The binder covers a varied stretch of a small DUF2007 domain-containing protein from a Flavobacteriales bacterium. The surface takes in a strand near the start of the chain, a helix near its end and a long loop, mixing oily side chains with charged ones. The binder is an antibody Fv, the paired variable domains of a heavy chain (HC) and a light chain (LC).

The target sequence: MGNWTLIFSAGSPHEAEMVRGRLEEHGINAVVMDQGSRLYPPLADVGVYVEPDHAVRAMHILRNSSEA

The starting design: VH: QVQLQESGPGLVKPSQTLSLTCSFSGFSIDADRSAIGWIRQPSGKGLEWLAHIYYNGRTSYNPSLKSRLTISKDTSKNQVSLKITSVTAADTAVYFCARNDGGFPVIEDWGQGTLVTVSS VL: DIQMTQSTSSLSASVGDRVTITCRASQDISSQLSWYQQKPGKAVKLLIYYASGLQSGVPSRFSGSGSGTDYTLTISSLQQEDFATYFCLQFSSSPLTFGQGTKLEIK

In silico complex, binder last:
């Protein structure tokens, strides 16, 4: 995992999985890393990671498909 | 449309606490899942990251300064504050606030900066 | 801490020149690097994200490349408004760290 790139900091595991699913719908492999949310207080963030050469496309997808 | 503006005291005496405010418009920190960071630039030196506060209240601090820094947000006022305790001449710098949007780790928008001088 | 090195602190160039500015990280940052333009009295402007992504509203004469530890910002045909200070930022690990900046001046 040393060469994967953080693309999104999620406030919950649910949010992270929604982001990962969106990326995979567009053919981008994504991984959720849970930073201690199950062992410690639930305020710990999780990250969504992609391979470095997918980072620009991933950000473009998430930015343009985000319906605020 | 996104705008950030720093405000601070201009001049602070050594050993006092420096208080800075970032007032912003064109987004909501909570609704837009933003983060606000503080960065400073001492005269003739490079930029130094100080702290971030995220929409969910989580904070991150530069370890070299962590014991002296407190970052907080007031979502209803669209403001983020930074306090630096026990200031010295080394804290003289231009202070910037900056924004990350949508949960992304990229700093996108910056304020124009405010100069703070620490002098007796 | 990851150290970011911009080998050139000042660079002189003429309008129309192709300019290259480099940034080297002390360890692999997996393209977690952004480039910024700083002018006196103005807000800092994001140019390039994730080493190569062009920010909306930035002219296409700006481009970024690189991977691992070595990254480059290129201005393909320098314009009068491009004279400024340019710096990189790594966001791979805390603390966030910046290159020292390269001041681009009129020759």
């Amino acid at each position: 995992m040393g060469n994967w790139t953080l693309i999104f900091s999620a406030g919950s595991p649910h949010e992270a999985e929604m982001v990962r699913g969106r990326l995979e719908e567009h053919g981008i492999n994504a991984v959720v890393m849970d930073q201690g949310s199950r062992l410690y207080p639930p305020l710990a963030d999780v990250g969504v990671y992609v391979e470095p050469d997918h980072a620009v496309r991933a950000m473009h997808i998430l930015r343009n498909s985000s319906e605020a | 449309q996104v705008q950030l503006q720093e405000s601070g005291p201009g001049l602070v005496k050594p050993s006092q606490t420096l208080s800075l405010t970032c007032s912003f418009s064109g987004f909501s920190i909570d609704a837009d899942r933003s983060a606000i960071g503080w960065i400073r630039q001492p005269s003739g030196k490079g930029l130094e990251w100080l702290a971030h506060i995220y929409y969910n209240g989580r904070t991150s601090y530069n370890p070299s300064l962590k014991s002296r820094l407190t970052i907080s947000k007031d979502t209803s006022k669209n403001q983020v504050s930074l306090k630096i305790t026990s200031v010295t001449a080394a804290d003289t710098a231009v202070y910037f606030c900056a924004r990350n949007d949508g949960g992304f780790p990229v700093i996108e928008d910056w304020g124009q900066g405010t100069l703070v001088t620490v002098s007796s | 801490d990851i150290q970011m090195t911009q080998s050139t602190s000042s660079l002189s160039a003429s309008v129309g020149d192709r300019v290259t500015i480099t940034c080297r990280a002390s360890q692999d940052i997996s393209s977690q690097l952004s480039w910024y333009q700083q002018k006196p009295g103005k807000a800092v402007k994001l140019l390039i994200y994730y080493a190569s992504g062009l920010q909306s509203g930035v002219p296409s004469r700006f481009s970024g490349s690189g991977s691992g530890t070595d990254y480059t910002l290129t201005i393909s045909s320098l314009q009068q408004e491009d004279f400024a200070t340019y710096f990189c930022l790594q966001f791979s690990s805390s603390p966030l760290t910046f290159g020292q900046g390269t001041k681009l001046e009129i020759k």

Every structure and effect described here is a model's prediction, and none has been tested in the lab. Each round makes one or more swaps in the best design so far, called the reference. Binder residues carry HC or LC, and residues without a prefix belong to the target. Numbering runs sequentially along each chain and follows no antibody scheme.

## Round 1: HC Asn56Lys, LC Gln32Tyr and LC Gly53Leu

Is predicted binding better after HC Asn56Lys, LC Gln32Tyr and LC Gly53Leu, or not? No, it's far worse, and the starting design remains the reference.

Beforehand, HC Asn56 in CDR-H2 has no consistent contact, LC Gln32 in CDR-L1 rests against Thr5, and LC Gly53 in CDR-L2 grazes Val56. Afterwards, the model cannot place the binder reliably. All three side chains grow, so crowding is plausible, but no single swap can be blamed.

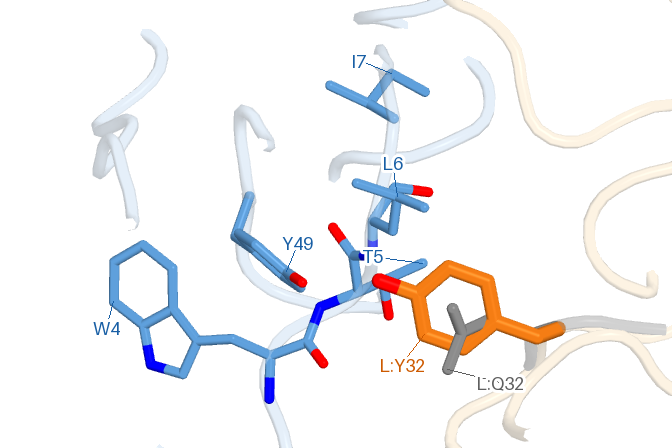
LC Gln32Tyr, laid onto the earlier pose near target Thr5, Leu6 and Ile7, with the old side chain gray, the new one orange and target residues blue. Dashes in these pictures mark polar contacts in a single prediction; the description keeps to bonds found in a majority of the models.

## Round 2: LC Ser31His

Which direction does predicted binding move with LC Ser31His? Upward, and this variant becomes the reference.

The CDR-L1 serine only brushes Pro52. Histidine reaches further, lying against Pro52 and Asp53 and hydrogen bonding to the Pro52 backbone. A ring with polar nitrogens seems to suit the start of this helix, where it can both cover surface and find a bonding partner.

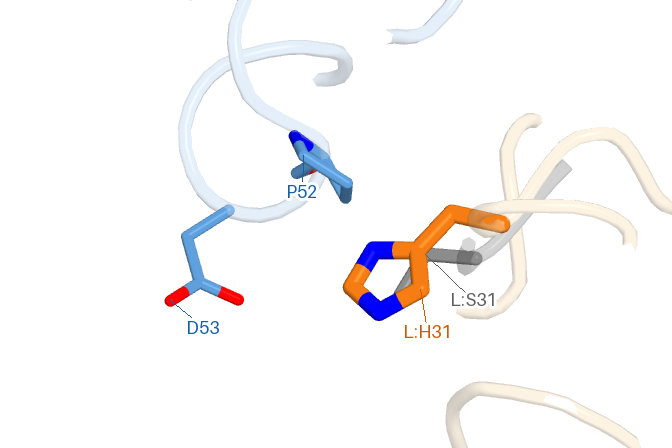
LC Ser31His beside target Pro52 and Asp53.

## Round 3: HC Arg33Lys

Is the HC Arg33Lys variant predicted to be a stronger binder? No, it binds about as well in the model, so the reference stays.

This CDR-H1 arginine leans on Phe8 and forms a salt bridge with Glu15. Lysine, also positive, keeps the bridge but leaves Phe8. Elsewhere, HC Arg58 loses its hydrogen bond to the Leu43 backbone, and HC Pro105 comes away from Tyr40. Together these losses appear to cost little.

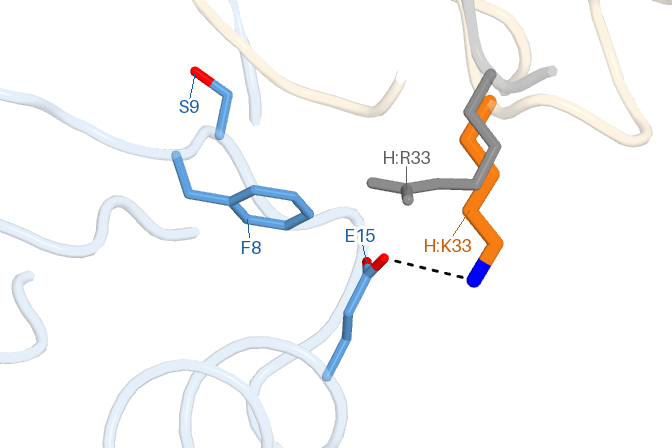
HC Arg33Lys with target Phe8, Ser9 and Glu15.

## Round 4: HC Arg33Asn

Would HC Arg33Asn change how well the binder is expected to hold the target? No, there is essentially no difference, and the swap is dropped.

Short, neutral asparagine gives up both the Phe8 contact and the salt bridge, and hardly reaches Glu15. The bridge therefore looks dispensable, perhaps because water satisfies these charges nearly as well as they satisfy each other.

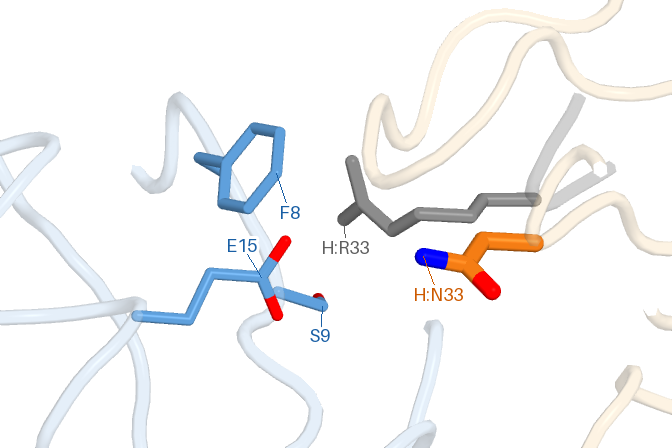
HC Arg33Asn with target Phe8, Ser9 and Glu15.

## Round 5: HC Arg33Lys, HC Gly102Ser and LC Gln32Glu

Is modelled binding better after HC Arg33Lys, HC Gly102Ser and LC Gln32Glu, or not? Better, yes, and all three enter the reference.

HC Lys33 again keeps the Glu15 bridge and leaves Phe8. In CDR-H3, HC Ser102 skims Phe8 just as glycine does. LC Glu32 retains the Thr5 contact and adds a hydrogen bond to the Leu6 backbone, a natural job for a carboxylate. Since the lysine alone makes no difference, the gain probably involves the other swaps, but neither is isolated.

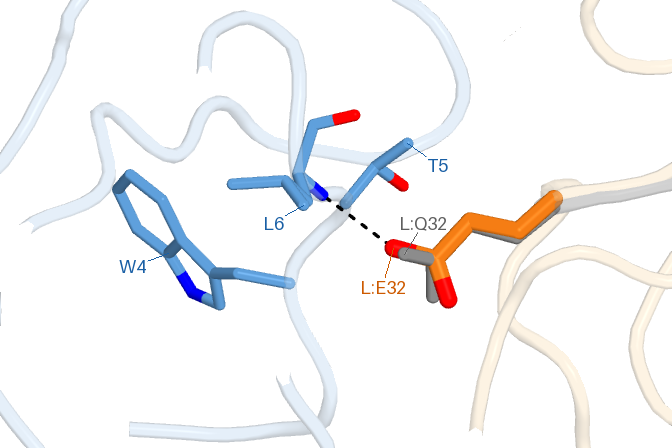
LC Gln32Glu against target Trp4, Thr5 and Leu6.

## Round 6: LC Gly53Gln

Which way does predicted binding go with LC Gly53Gln? Steeply downward, so the glycine stays.

Glycine sits just within reach of Val56, and with glutamine the model finds no dependable arrangement of the complex. The leucine-bearing variant in round 1 behaves likewise. There may be no room for a large side chain here, or CDR-L2 may need a backbone shape that glycine adopts most easily.

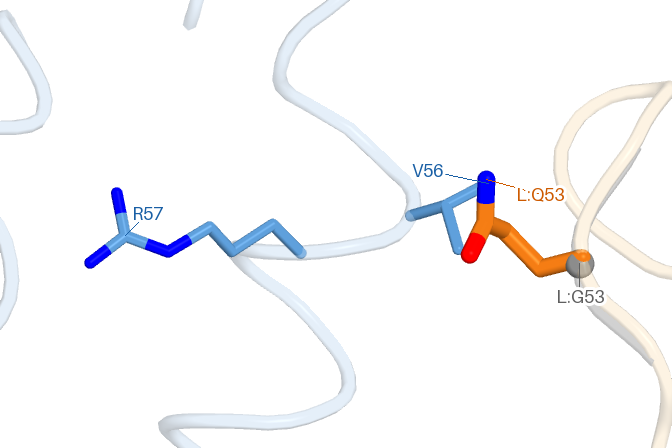
LC Gly53Gln, laid onto the earlier pose near target Val56 and Arg57.

## Round 7: HC Tyr54Phe, HC Arg58Trp and HC Ser60Trp

Do HC Tyr54Phe, HC Arg58Trp and HC Ser60Trp make a stronger binder? No, the prediction is a weaker one, and the reference holds.

These CDR-H2 positions face the long loop. HC Phe54 trades Pro41 and Leu43 for Tyr40. HC Trp58 lies against Tyr40, Pro41, Leu43 and Asp45, but lacks arginine's Asp45 salt bridge and its hydrogen bonds to the Pro42 and Leu43 backbone. HC Trp60 covers Leu39, Tyr40 and Pro41, where serine has no regular partner.

LC Glu32 also gains a salt bridge to Arg38, and LC Ser94 a backbone hydrogen bond to it. Even so, the added contact may not repay the lost polar bonds, though the three swaps cannot be separated.

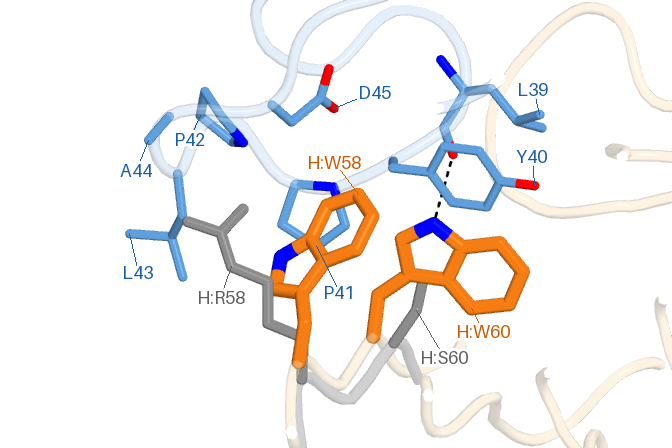
HC Arg58Trp and HC Ser60Trp along the target loop from Leu39 to Asp45.

## Round 8: HC Phe104Thr, LC Ser52Trp and LC Leu96Ile

Would HC Phe104Thr, LC Ser52Trp and LC Leu96Ile alter predicted binding? Yes, it becomes much weaker, and none is kept.

HC Phe104, in CDR-H3, nestles among Phe8, Met59, Leu62 and Arg63, whereas threonine reaches only Met59. In CDR-L3, LC Ile96 loses leucine's hold on Tyr40. LC Trp52 in CDR-L2 presses on Val56, which serine merely grazes, while HC Lys33 settles against Glu15 and LC Tyr49 gains a hydrogen bond to His60. The lost hydrophobic contacts are a likely cause, with the blame undivided.

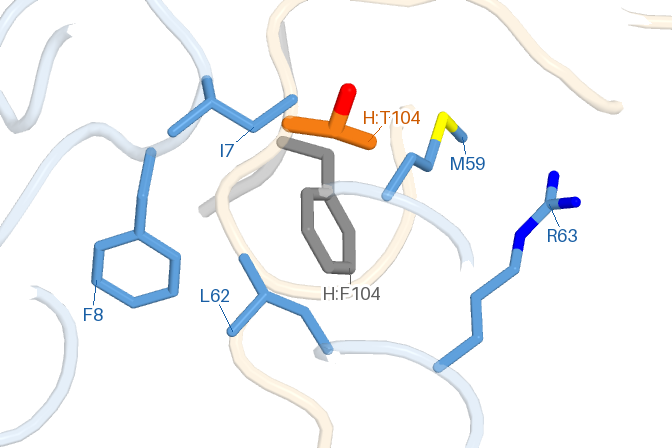
HC Phe104Thr among target Phe8, Met59, Leu62 and Arg63.

## Round 9: HC Ile107Leu, LC Ser30Thr and LC Tyr49Phe

Is predicted binding better after HC Ile107Leu, LC Ser30Thr and LC Tyr49Phe, or not? It's far worse, so the reference is unchanged.

HC Leu107 in CDR-H3 loses a faint touch on Tyr40. LC Thr30 in CDR-L1 keeps its backbone hydrogen bond to Thr5 and adds contact with Asn3. The framework residue LC Phe49 covers Val56 and Met59 as tyrosine does, and LC Ser94 now meets Tyr40. These modest changes don't explain so large a drop.

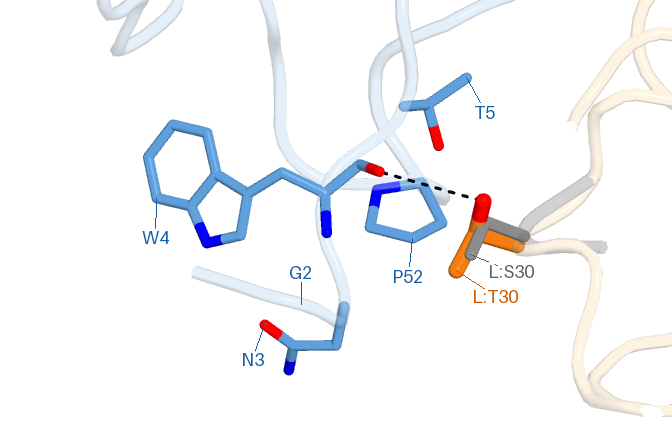
LC Ser30Thr near target Asn3, Trp4 and Thr5.

## Round 10: HC Phe104Glu

Where does HC Phe104Glu take modelled binding? Sharply downward, and the phenylalanine stays.

Glutamate forms a salt bridge with Arg63 and still touches Met59, but abandons Phe8 and Leu62. HC Val106 also loses Met59, while LC Ser30 picks up Asn3. This lone swap shows that the position matters. The mostly oily patch apparently needs a large nonpolar side chain, and a charge pair is no substitute.

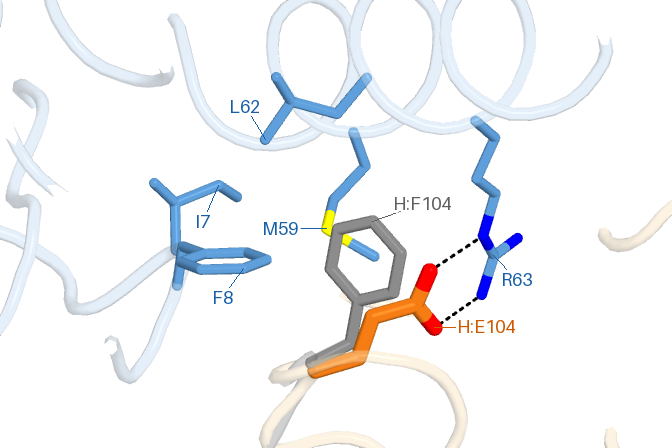
HC Phe104Glu among target Phe8, Met59, Leu62 and Arg63.

## Round 11: HC Ser102Phe

Is the HC Ser102Phe variant expected to bind more strongly? No, about equally well, and serine remains in the reference.

Serine scarcely meets Phe8, while the new ring lies against both Phe8 and Leu62. HC Phe104 already contacts those residues, which may be why a second ring adds no clear benefit.

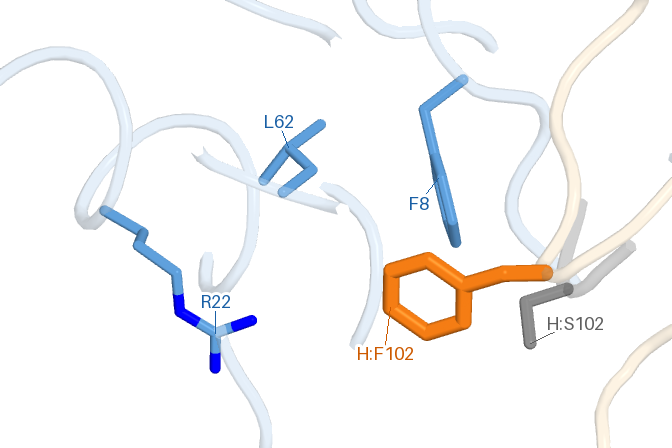
HC Ser102Phe near target Phe8, Arg22 and Leu62.

## Round 12: LC Ser94Gly

Would LC Ser94Gly leave the binder holding the target any differently? Yes, more strongly by prediction, and the variant becomes the reference.

This CDR-L3 serine has no lasting contact, and glycine only brushes Leu39 and Tyr40. The larger change is on the other chain: framework residues HC Trp49 and HC Pro63 now close against Leu39, and HC Ser60 hydrogen bonds to its backbone. Removing the side chain plausibly provides the room or flexibility for the target loop to settle between the chains.

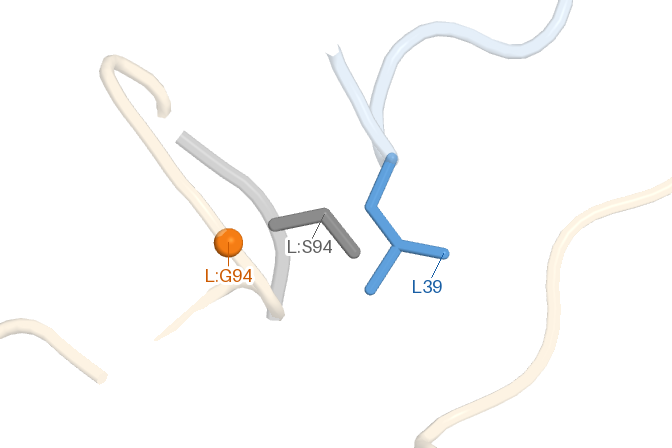
LC Ser94Gly beside target Leu39.

## Round 13: HC Arg58His, HC Phe104Arg and HC Pro105Ser

Is computed binding better after HC Arg58His, HC Phe104Arg and HC Pro105Ser, or not? It's much worse, and all three are discarded.

HC His58 keeps Leu43 but loses Pro42. HC Arg104 keeps Met59 and Arg63 but leaves Phe8 and Leu62. Next door, HC Ser105 loosens proline's contact with Leu6 and drops its backbone hydrogen bond to Tyr40. The binder shifts, pulling HC Trp49 and HC Pro63 off Leu39, and LC Tyr50 loses its close fit against Leu6. Losing the phenylalanine probably contributes, given round 10, but the others may too.

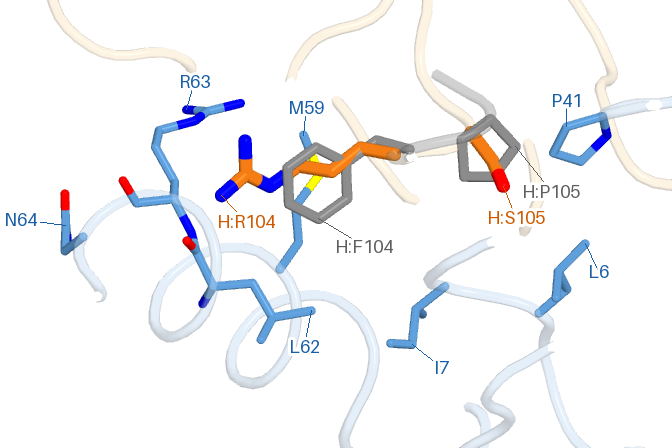
HC Phe104Arg and HC Pro105Ser near target Leu6, Met59, Leu62 and Arg63.

## Round 14: LC Phe91Leu

Which direction does predicted binding move with LC Phe91Leu? Downward, so the reference stands.

This CDR-L3 position keeps its backbone hydrogen bond to Arg38, but leucine loses the ring's contact with Tyr40. LC Tyr50 also eases away from the Leu6 side of its contact patch. Being hydrophobic seems insufficient here, as Tyr40 appears to need the reach and flat face of an aromatic partner.

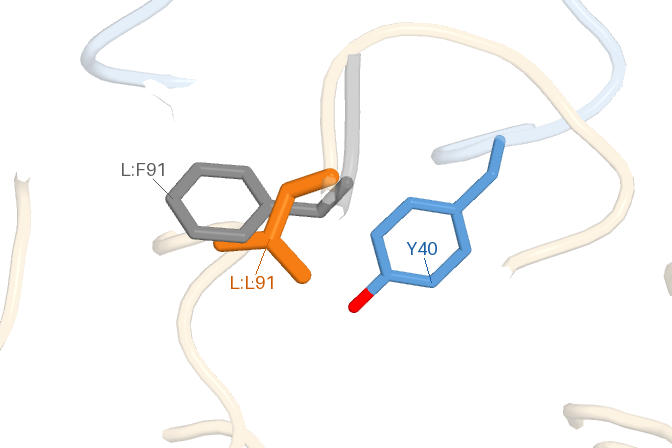
LC Phe91Leu beside target Tyr40.

## Round 15: LC Glu32Ser

Is the LC Glu32Ser variant a stronger binder in the model? No, it does about as well, and glutamate is retained.

Serine hardly reaches Thr5 and loses the hydrogen bond to the Leu6 backbone, while LC Tyr50 no longer fits snugly against Leu6. That hydrogen bond looks optional in this design, a reason not to credit it with the gain in round 5.

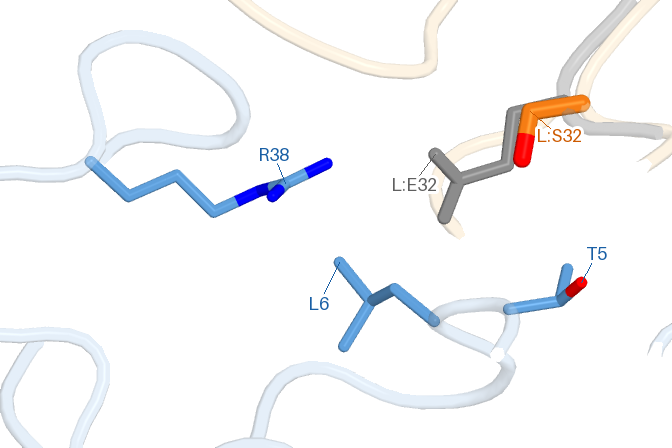
LC Glu32Ser with target Thr5, Leu6 and Arg38.

## Round 16: LC Ser30Ala

Would LC Ser30Ala make any difference to expected binding? Essentially none, and the reference keeps its serine.

The hydrogen bond to Thr5 comes from the binder's backbone, so it survives, suggesting that the serine hydroxyl is unnecessary. HC Arg58 gains a hydrogen bond to the Leu43 backbone without evident benefit.

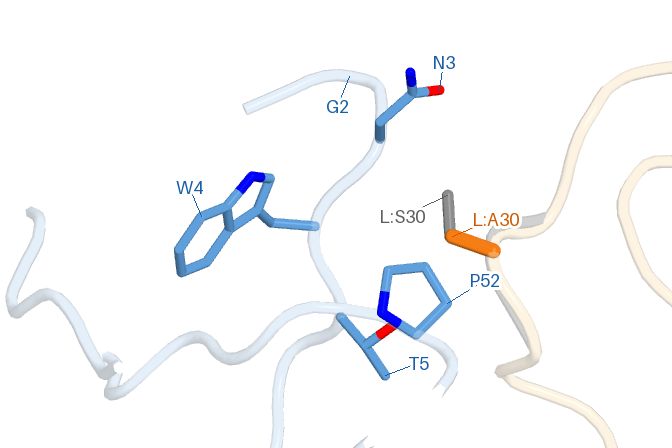
LC Ser30Ala near target Asn3, Trp4 and Thr5.

## What this target wants

The best design is the reference from round 12, carrying HC Arg33Lys, HC Gly102Ser, LC Ser31His, LC Gln32Glu and LC Ser94Gly. It is predicted to bind far better than the start, and its interface is modelled with confidence.

Its sequence: VH: QVQLQESGPGLVKPSQTLSLTCSFSGFSIDADKSAIGWIRQPSGKGLEWLAHIYYNGRTSYNPSLKSRLTISKDTSKNQVSLKITSVTAADTAVYFCARNDSGFPVIEDWGQGTLVTVSS VL: DIQMTQSTSSLSASVGDRVTITCRASQDISHELSWYQQKPGKAVKLLIYYASGLQSGVPSRFSGSGSGTDYTLTISSLQQEDFATYFCLQFSSGPLTFGQGTKLEIK

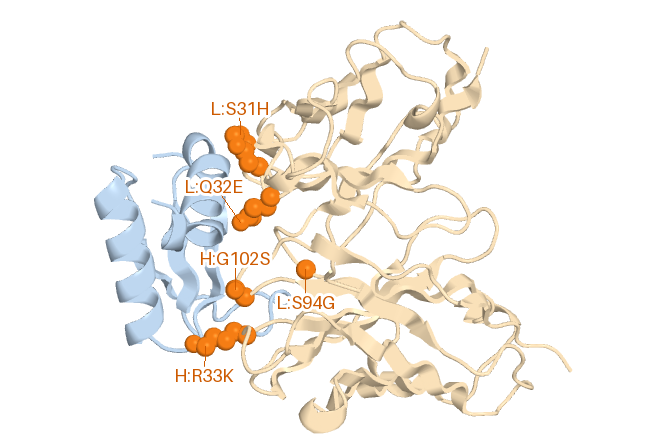
The whole final complex, with the target pale blue, the binder pale orange and side chains that differ from the start as orange spheres.

The predictions favor aromatic rings at two anchors: HC Phe104 among Phe8, Met59, Leu62 and Arg63, and LC Phe91 against Tyr40. They also favor histidine at LC 31, reaching Pro52 and its backbone, and glycine at LC 53 and LC 94, the latter apparently letting Leu39 meet the heavy chain.

In the final model, LC Tyr49, LC Tyr50 and HC Val106 add nonpolar cover around Met59, while HC Pro105 and LC Leu96 engage Tyr40. HC Gly103 hydrogen bonds to the Ser9 backbone, and HC Glu108 pairs with Arg63. None of these is tested alone, so their individual worth is uncertain.

HC 33, HC 102, LC 30 and LC 32 each tolerate a swap with little predicted effect. The predictions argue against charge at HC 104, a large side chain at LC 53, leucine at LC 91, and the combined aromatic swaps in CDR-H2. They favor keeping the aromatic anchors and leaving the target loop room to settle over simply adding contacts.